# Side-chain swaps in a minibinder against very short patch repair endonuclease

The target was a bacterial very short patch repair endonuclease.

Target sequence: MYLSMDKFTPKQRSYIMSRIRGKNTKPELLVFRELRKKGIHFQKHYKVTGRPDVAFPRKKVAVFINGEFWHGRRFSKIKDRLPEFWKNKLERNIKRDRKNYRSLRKDGWKVISIWDTDLKKDIDKQLDKIMEAINTDTQRQKEKLPHLPSHASKKEI

Starting binder: DERVRAAFRKLGARARELLRMIPSGARRLRREGFRFVEEEAVELAAEYGVSEEDLERVLARLRRMFQ

Folding the sequences together gives this model.
Amino acid sequence: MYLSMDKFTPKQRSYIMSRIRGKNTKPELLVFRELRKKGIHFQKHYKVTGRPDVAFPRKKVAVFINGEFWHGRRFSKIKDRLPEFWKNKLERNIKRDRKNYRSLRKDGWKVISIWDTDLKKDIDKQLDKIMEAINTDTQRQKEKLPHLPSHASKKEI
Amino acid sequence: DERVRAAFRKLGARARELLRMIPSGARRLRREGFRFVEEEAVELAAEYGVSEEDLERVLARLRRMFQ
Repeated sequence: MYLSMDKFTPKQRSYIMSRIRGKNTKPELLVFRELRKKGIHFQKHYKVTGRPDVAFPRKKVAVFINGEFWHGRRFSKIKDRLPEFWKNKLERNIKRDRKNYRSLRKDGWKVISIWDTDLKKDIDKQLDKIMEAINTDTQRQKEKLPHLPSHASKKEI
Repeated sequence: DERVRAAFRKLGARARELLRMIPSGARRLRREGFRFVEEEAVELAAEYGVSEEDLERVLARLRRMFQ
């Protein structure tokens, strides 16, 4: 479908293009297929803070499927090799993701961040994380307040 | 528009600089690198009010660069 961009403000265009062009990646399609095989109903690219790739709105579970390299899992290891322009953009993306995840959690959402490389290594393990979240009633408070370790680990959370 | 052309030339140069860091055989990294550049191109086009047709031409060129 051809989207007319002339009717949107610059900010609306950026938002729309990000949503359209970043959707239905190969890792996303894999997760969608496996969830459908299990007979599990879910929403794709749901309209809530951060626009999670998979959502269960009634259970308030949000799942983000992120590419490891360009979403900064290893930012501390690669930052000095990046050109300054791209280093700054990646850093802004990491900070934006953290802010979005924190905001969702404040609104009662369980947030699951999956790296595409971890999905490739063991899809069943990653699906288990999703299944545990959607089948779990409210957990005890200590289990909901994990420590925020290194930069890469913060991105995962 | 001369400001618009200059901005996208600069983006193209930055994209080439990024691409030099990605091994030629690393197709997944190239696809993700393109999406990273694409985000910037869309934001730049939105900032300058670039038509969707012109943006698609720019994205097509950038995509070929990362193939």

Every structure and binding outcome described here came from computation, and none was measured in an experiment.

## The rim of the interface

The first mutant, R35Q in binder helix 2, was predicted to be tolerated, leaving the starting design as the template, the best design so far. The arginine had only grazed target G22 and T25, and the glutamine found no lasting partner, so there was apparently little to lose.

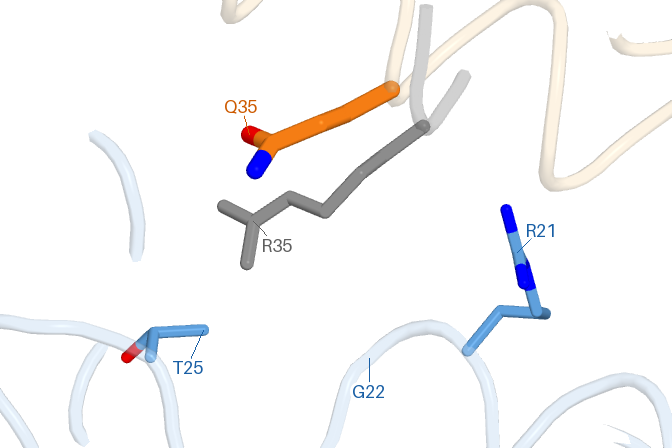
The R35Q swap near target R21, G22 and T25, with the old side chain gray, the new one orange and target residues blue. These views use one predicted model apiece and draw its polar contacts as dashes; the description keeps to bonds found in a majority of the models.

Combining E17F and M21V in helix 1 with V37I in helix 2 gave a far poorer predicted binder, with no reliable docking. In the template, binder E17 and M21 had rested against target P83, with M21 also reaching R81, while binder V37 lay against target W86. Valine is shorter than methionine and less suited to helices, but no single swap could be blamed.

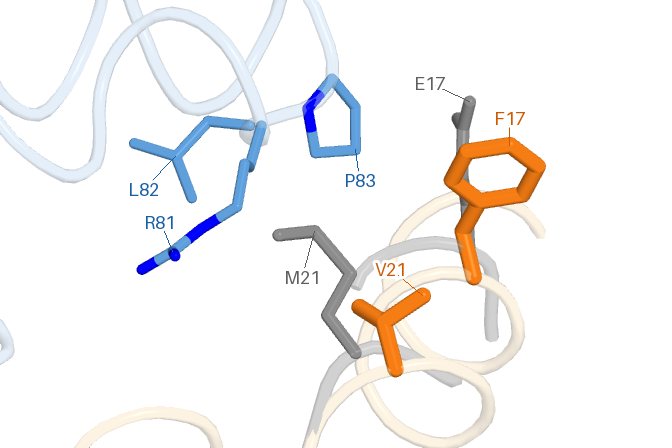
E17F and M21V laid onto the template's pose, beside target R81, L82 and P83.

E52D, in helix 3, outperformed the template in silico and replaced it. The glutamate had made no persistent contact, whereas the aspartate formed a hydrogen bond to target Y15 and a salt bridge to target R19. The binder also repositioned, pairing its E38 with target K23 and bringing its V42 and E43 against target R19 and I16, respectively. Shortening the side chain by one carbon seemed to put the same charge in a more useful place.

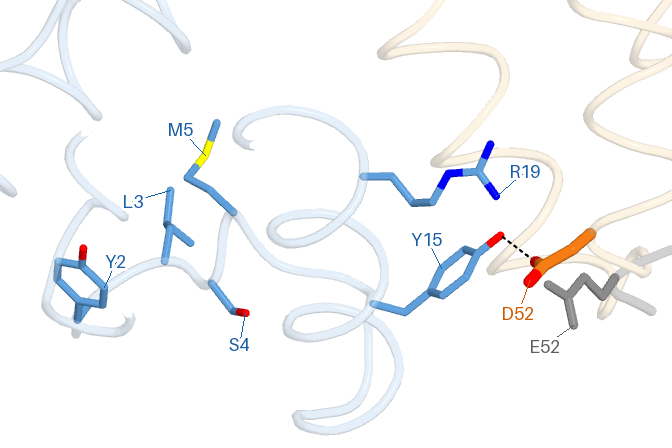
E52D with target Y15, R19 and nearby N-terminal residues.

One turn along helix 3, L55R was predicted to be severely damaging. The leucine had brushed target Y15 and R19, and the arginine only skimmed Y15. Binder V42 and E43 left target I16, and the bridge to target K23 disappeared. A positive charge so near target R19 may have been repelled.

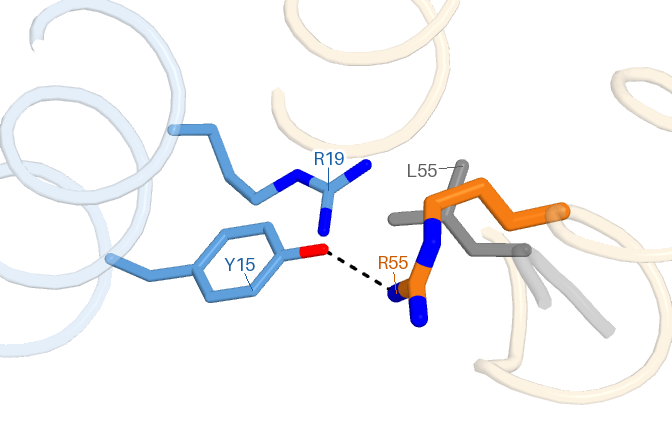
L55R beside target Y15 and R19.

## The aromatic patch and the target's N-terminal helix

F36Y, in helix 2, was predicted to be neutral and was not retained. The phenylalanine had nestled among target W70, W86, K89 and L90. Tyrosine kept most of this packing and added a hydrogen bond to target H71, but gave up K89, while binder E40 lost its packing against target W86 and K89. Gains and losses plausibly cancelled.

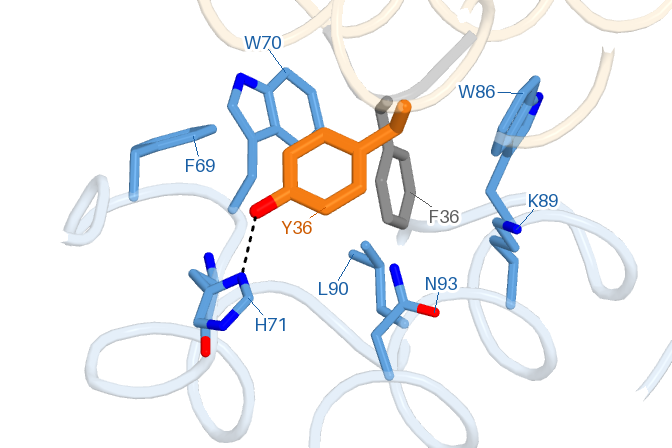
F36Y among target W70, H71, W86, K89 and L90.

The helix 3 mutant E56M underperformed in silico. It traded a salt bridge with target R19 for nonpolar contacts with target M5, I16 and M17. The binder moved, breaking the bridges from its E38 to target K23 and its E40 to target R92. The new packing apparently did not repay the wider disruption.

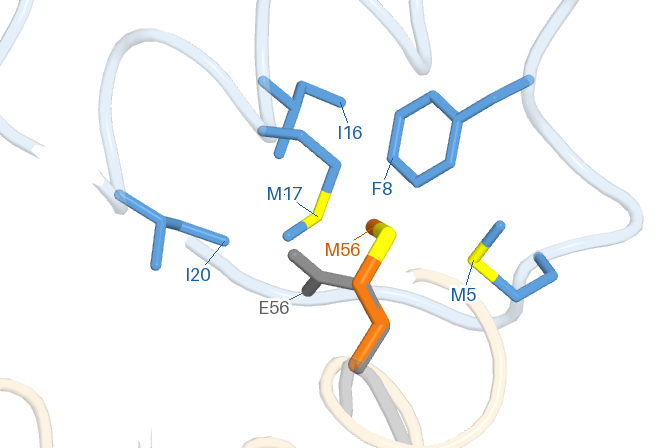
E56M near target M5, I16 and M17, with the old binder laid onto the new pose.

E39L and A46L in helix 2, together with E56N, made a poorer predicted binder. Binder E39 had bridged target K89 and R96, hydrogen-bonded to N93 and lain against I20; leucine merely brushed target I16. Binder L46 added contact with target F8 but lost the alanine's backbone hydrogen bond to target Q12, and binder N56 held target R19 by a hydrogen bond in place of a salt bridge. Losing E39's polar network was a likely cost, though untested alone.

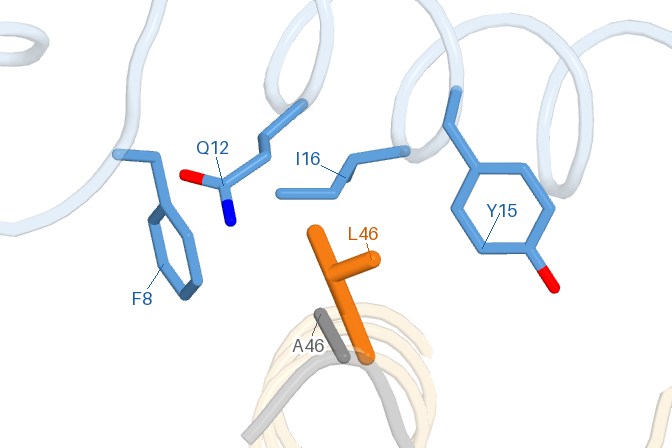
A46L among target F8, Q12, Y15 and I16.

A46K underperformed by a wide margin in silico. The alanine had sat against target Y15 and I16 while bonding through its backbone to Q12. Lysine held no stable contact, and the displaced binder lost several helix 2 interactions. A long, charged side chain probably could not fit this snug, largely nonpolar spot.

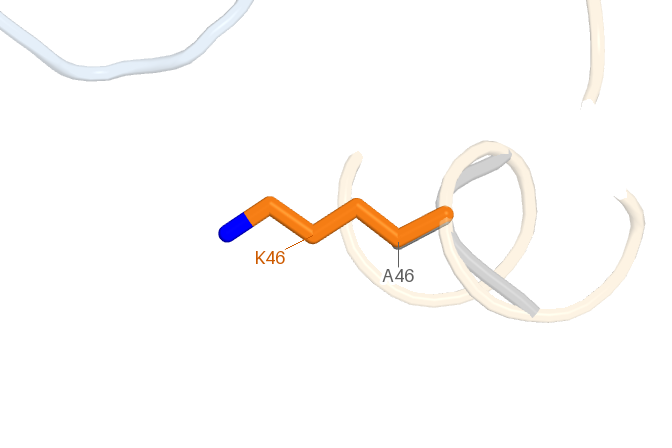
A46K, with the old binder laid onto the new pose and no target residue close enough to draw.

## The faces of helices 1 and 2

E43I, in helix 2, was predicted to be highly damaging, and no dependable complex emerged. The glutamate had done two jobs, lying against target F8 and I16 while its carboxylate paired with target K89. Isoleucine could offer nonpolar surface but no charge, and its branched shape may have fitted badly.

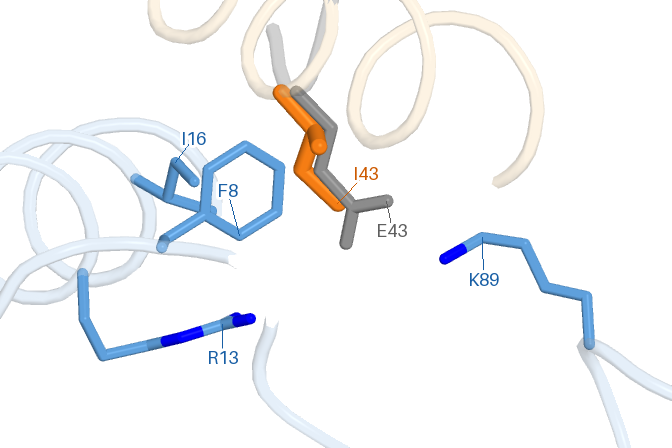
E43I laid onto the template's pose, among target F8, R13, I16 and K89.

The mutant carrying L18E, G33K and R35Y was a much poorer predicted binder, also without a credible placement. Binder L18, in helix 1, had covered target W86, while binder R35 touched target W70 and G33 only just reached it. Burying a carboxylate against tryptophan could be costly, as could crowding W70 with larger neighbors, but these effects were not separated.

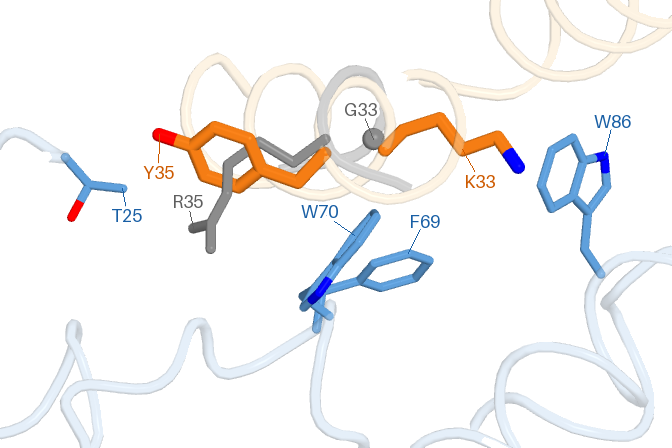
R35Y and G33K laid onto the template's pose, near target T25, F69, W70 and W86.

R35L, F36M and E47D, all in helix 2, together underperformed in silico. Methionine kept the phenylalanine's partners, but binder L35 lost target W70 and binder D47 lost the glutamate's salt bridge to target K7. The binder shifted, pulling its E39 from target I20 and N93. Shortening an acid, helpful at position 52, here seemed to put its partner out of reach.

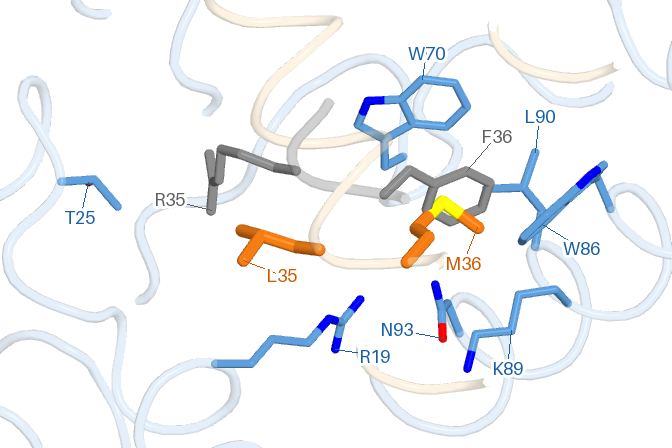
F36M and R35L with target residues including W70, W86, K89 and L90.

R35K was predicted to be tolerated, and the template stayed as it was. Lysine gave up the arginine's contact with target W70 at no evident cost, again suggesting that arginine was dispensable here.

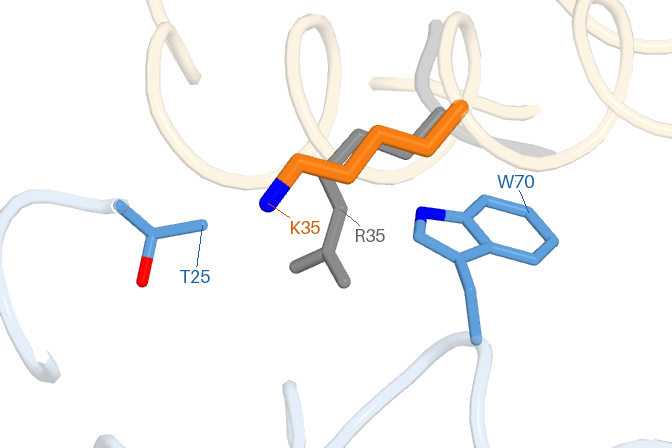
R35K near target T25 and W70.

K10R and R14E in helix 1, combined with R35Q, were predicted to be advantageous, and this mutant became the template. Binder R10 reached target F85, unlike the lysine, and binder L11 joined it. Binder E14 preserved the arginine's packing against target F85 and W86 and its backbone hydrogen bond to W86, while binder Q35 left target W70 and grazed T25. Since R35Q had been neutral earlier, the helix 1 swaps were the likelier contributors, perhaps through better coverage of F85 and less positive charge facing a basic surface.

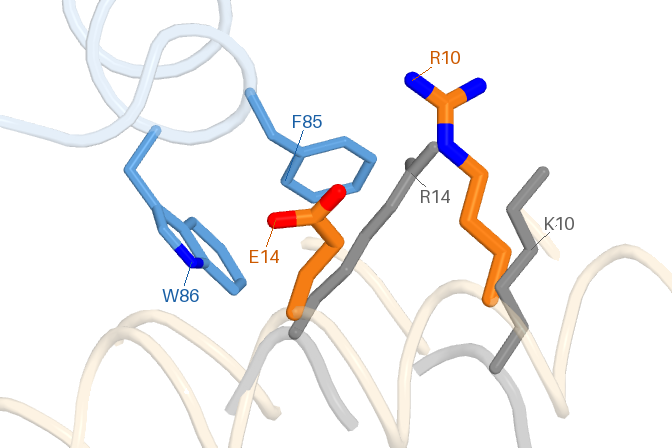
R14E and K10R beside target F85 and W86.

## Charged contacts and the W70 loop

R28K, E39K and D52E jointly underperformed badly in silico. In the binder's loop, K28 lost the arginine's salt bridge to target D116. Binder K39 forfeited the links to target K89 and N93, and binder E52 still touched target Y15 but no longer bridged R19. Charge reversal at position 39, facing a basic patch, was a plausible cause, though the mutant also undid the favorable E52D.

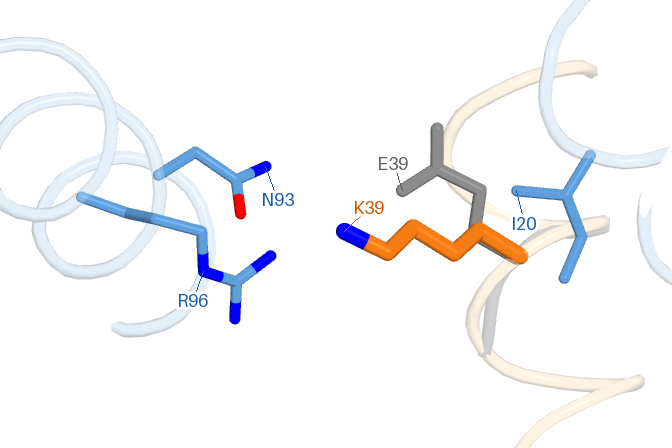
E39K near target I20, N93 and R96, with the old binder laid onto the new pose.

A far poorer predicted binder resulted from R28F, E40R and L55Y, and it could not be docked with any certainty. Binder E40, in helix 2, had lain against target F85 and W86 and bridged K89 and R92, so arginine would have set like charges together. Binder F28 could not pair with target D116, and Y55 added bulk near target Y15 and R19; either may have contributed.

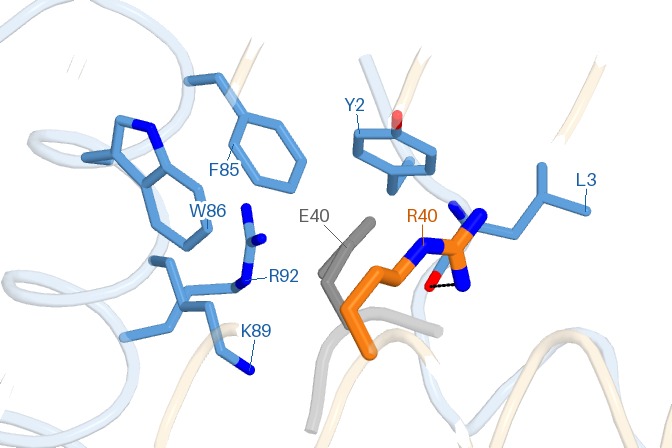
E40R with target residues including F85, W86, K89 and R92.

G33D, in helix 2, underperformed in silico. Like the glycine, the aspartate made only glancing contact with target W70, while binder R10 lost target F85 and binder R28 lost target D116. The local contacts did not explain those distant losses.

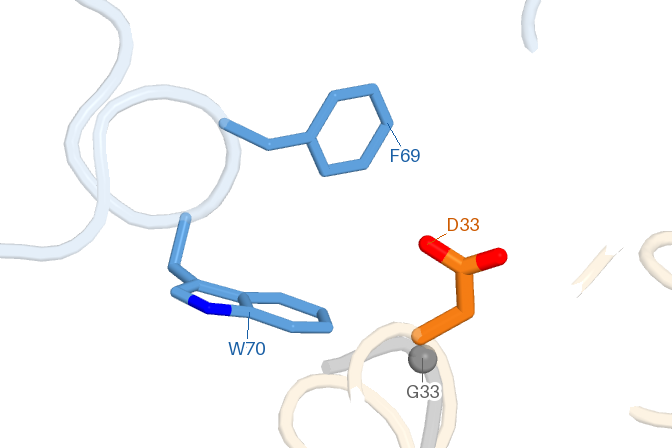
G33D beside target F69 and W70.

Combining R16I, G33D and E56Q produced a better predicted binder, which became the template. Binder D33 now lay against target W70 and hydrogen-bonded to it. Position 16, in binder helix 1, had no stable target contact before or after, and binder Q56 gave up the salt bridge to target R19. In a shifted pose, binder Q35 bonded to the backbone of target G22, and binder E38 and E39 met target I20 and M17, respectively, although the bridge to target D116 was lost. Because G33D alone had been unfavorable, one or both companion swaps presumably enabled this arrangement.

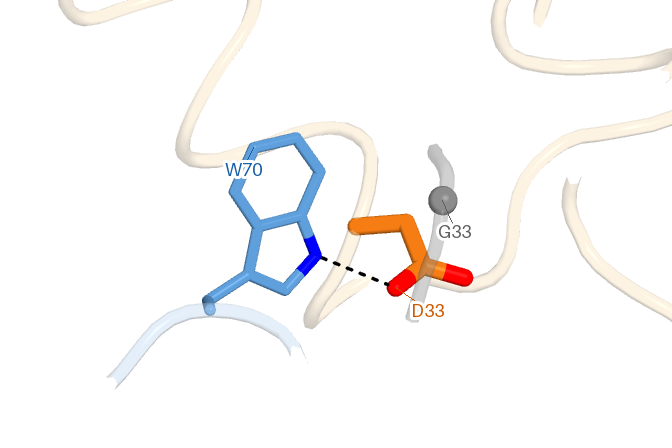
G33D beside target W70.

V37R, E40Q and D52G were together predicted to be very damaging, leaving no trustworthy binding mode. Binder V37 had rested on target W86, E40 had bridged target K89 and R92, and D52 had bridged target R19. The swaps put a charge at a nonpolar contact, removed acids facing basic residues and introduced a helix-weakening glycine, any of which could have mattered.

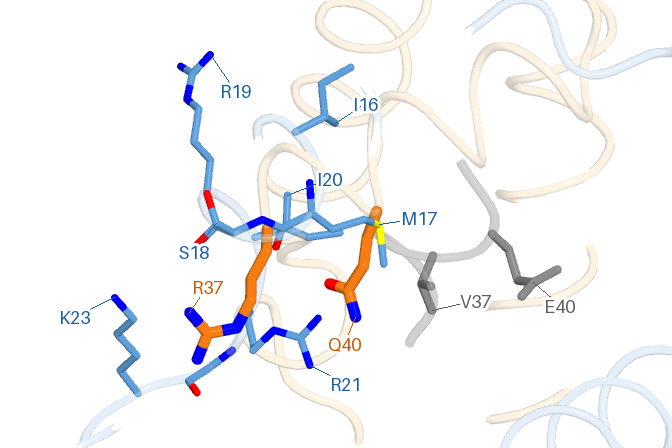
E40Q and V37R laid onto the template's pose, with target residues I16 through K23.

## The assembled interface

The best design carried K10R, R14E, R16I, G33D, R35Q, E52D and E56Q. It far outperformed the starting binder in silico, and its interface was modelled with confidence.

Final binder: DERVRAAFRRLGAEAIELLRMIPSGARRLRREDFQFVEEEAVELAAEYGVSDEDLQRVLARLRRMFQ

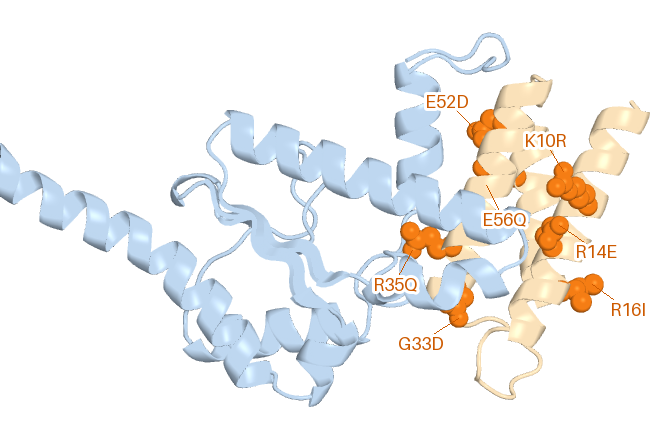
The final complex, with the target pale blue, the binder pale orange and side chains that differ from the start shown as orange spheres.

## What the target wants from a binder

The predictions favored nonpolar cover for the target's W70, F85 and W86, supplied by binder L11, L18, M21, F36 and V37, with tyrosine tolerated at position 36. Binder E14 added packing and a backbone hydrogen bond to target W86. Binder V42, A45, A46 and L55 covered a second patch formed by target F8, I16 and M17, where a small residue suited position 46.

Around these patches, the models preferred acids facing the target's basic side chains: binder E39 with K89 and R96, E40 with K89 and R92, E43 with R13, and the short D52 with R19. Position 35 accepted glutamine or lysine, whereas aspartate at position 33 was favored only with accompanying swaps.

The changes to avoid, on these predictions, were positive charges at binder positions 46 and 55 and isoleucine at 43, each strongly unfavorable alone, and methionine at 56, which cost less. Removing or reversing the acids at 39 and 40, or placing charges at 18 and 37, also looked risky, though that evidence came only from combined swaps.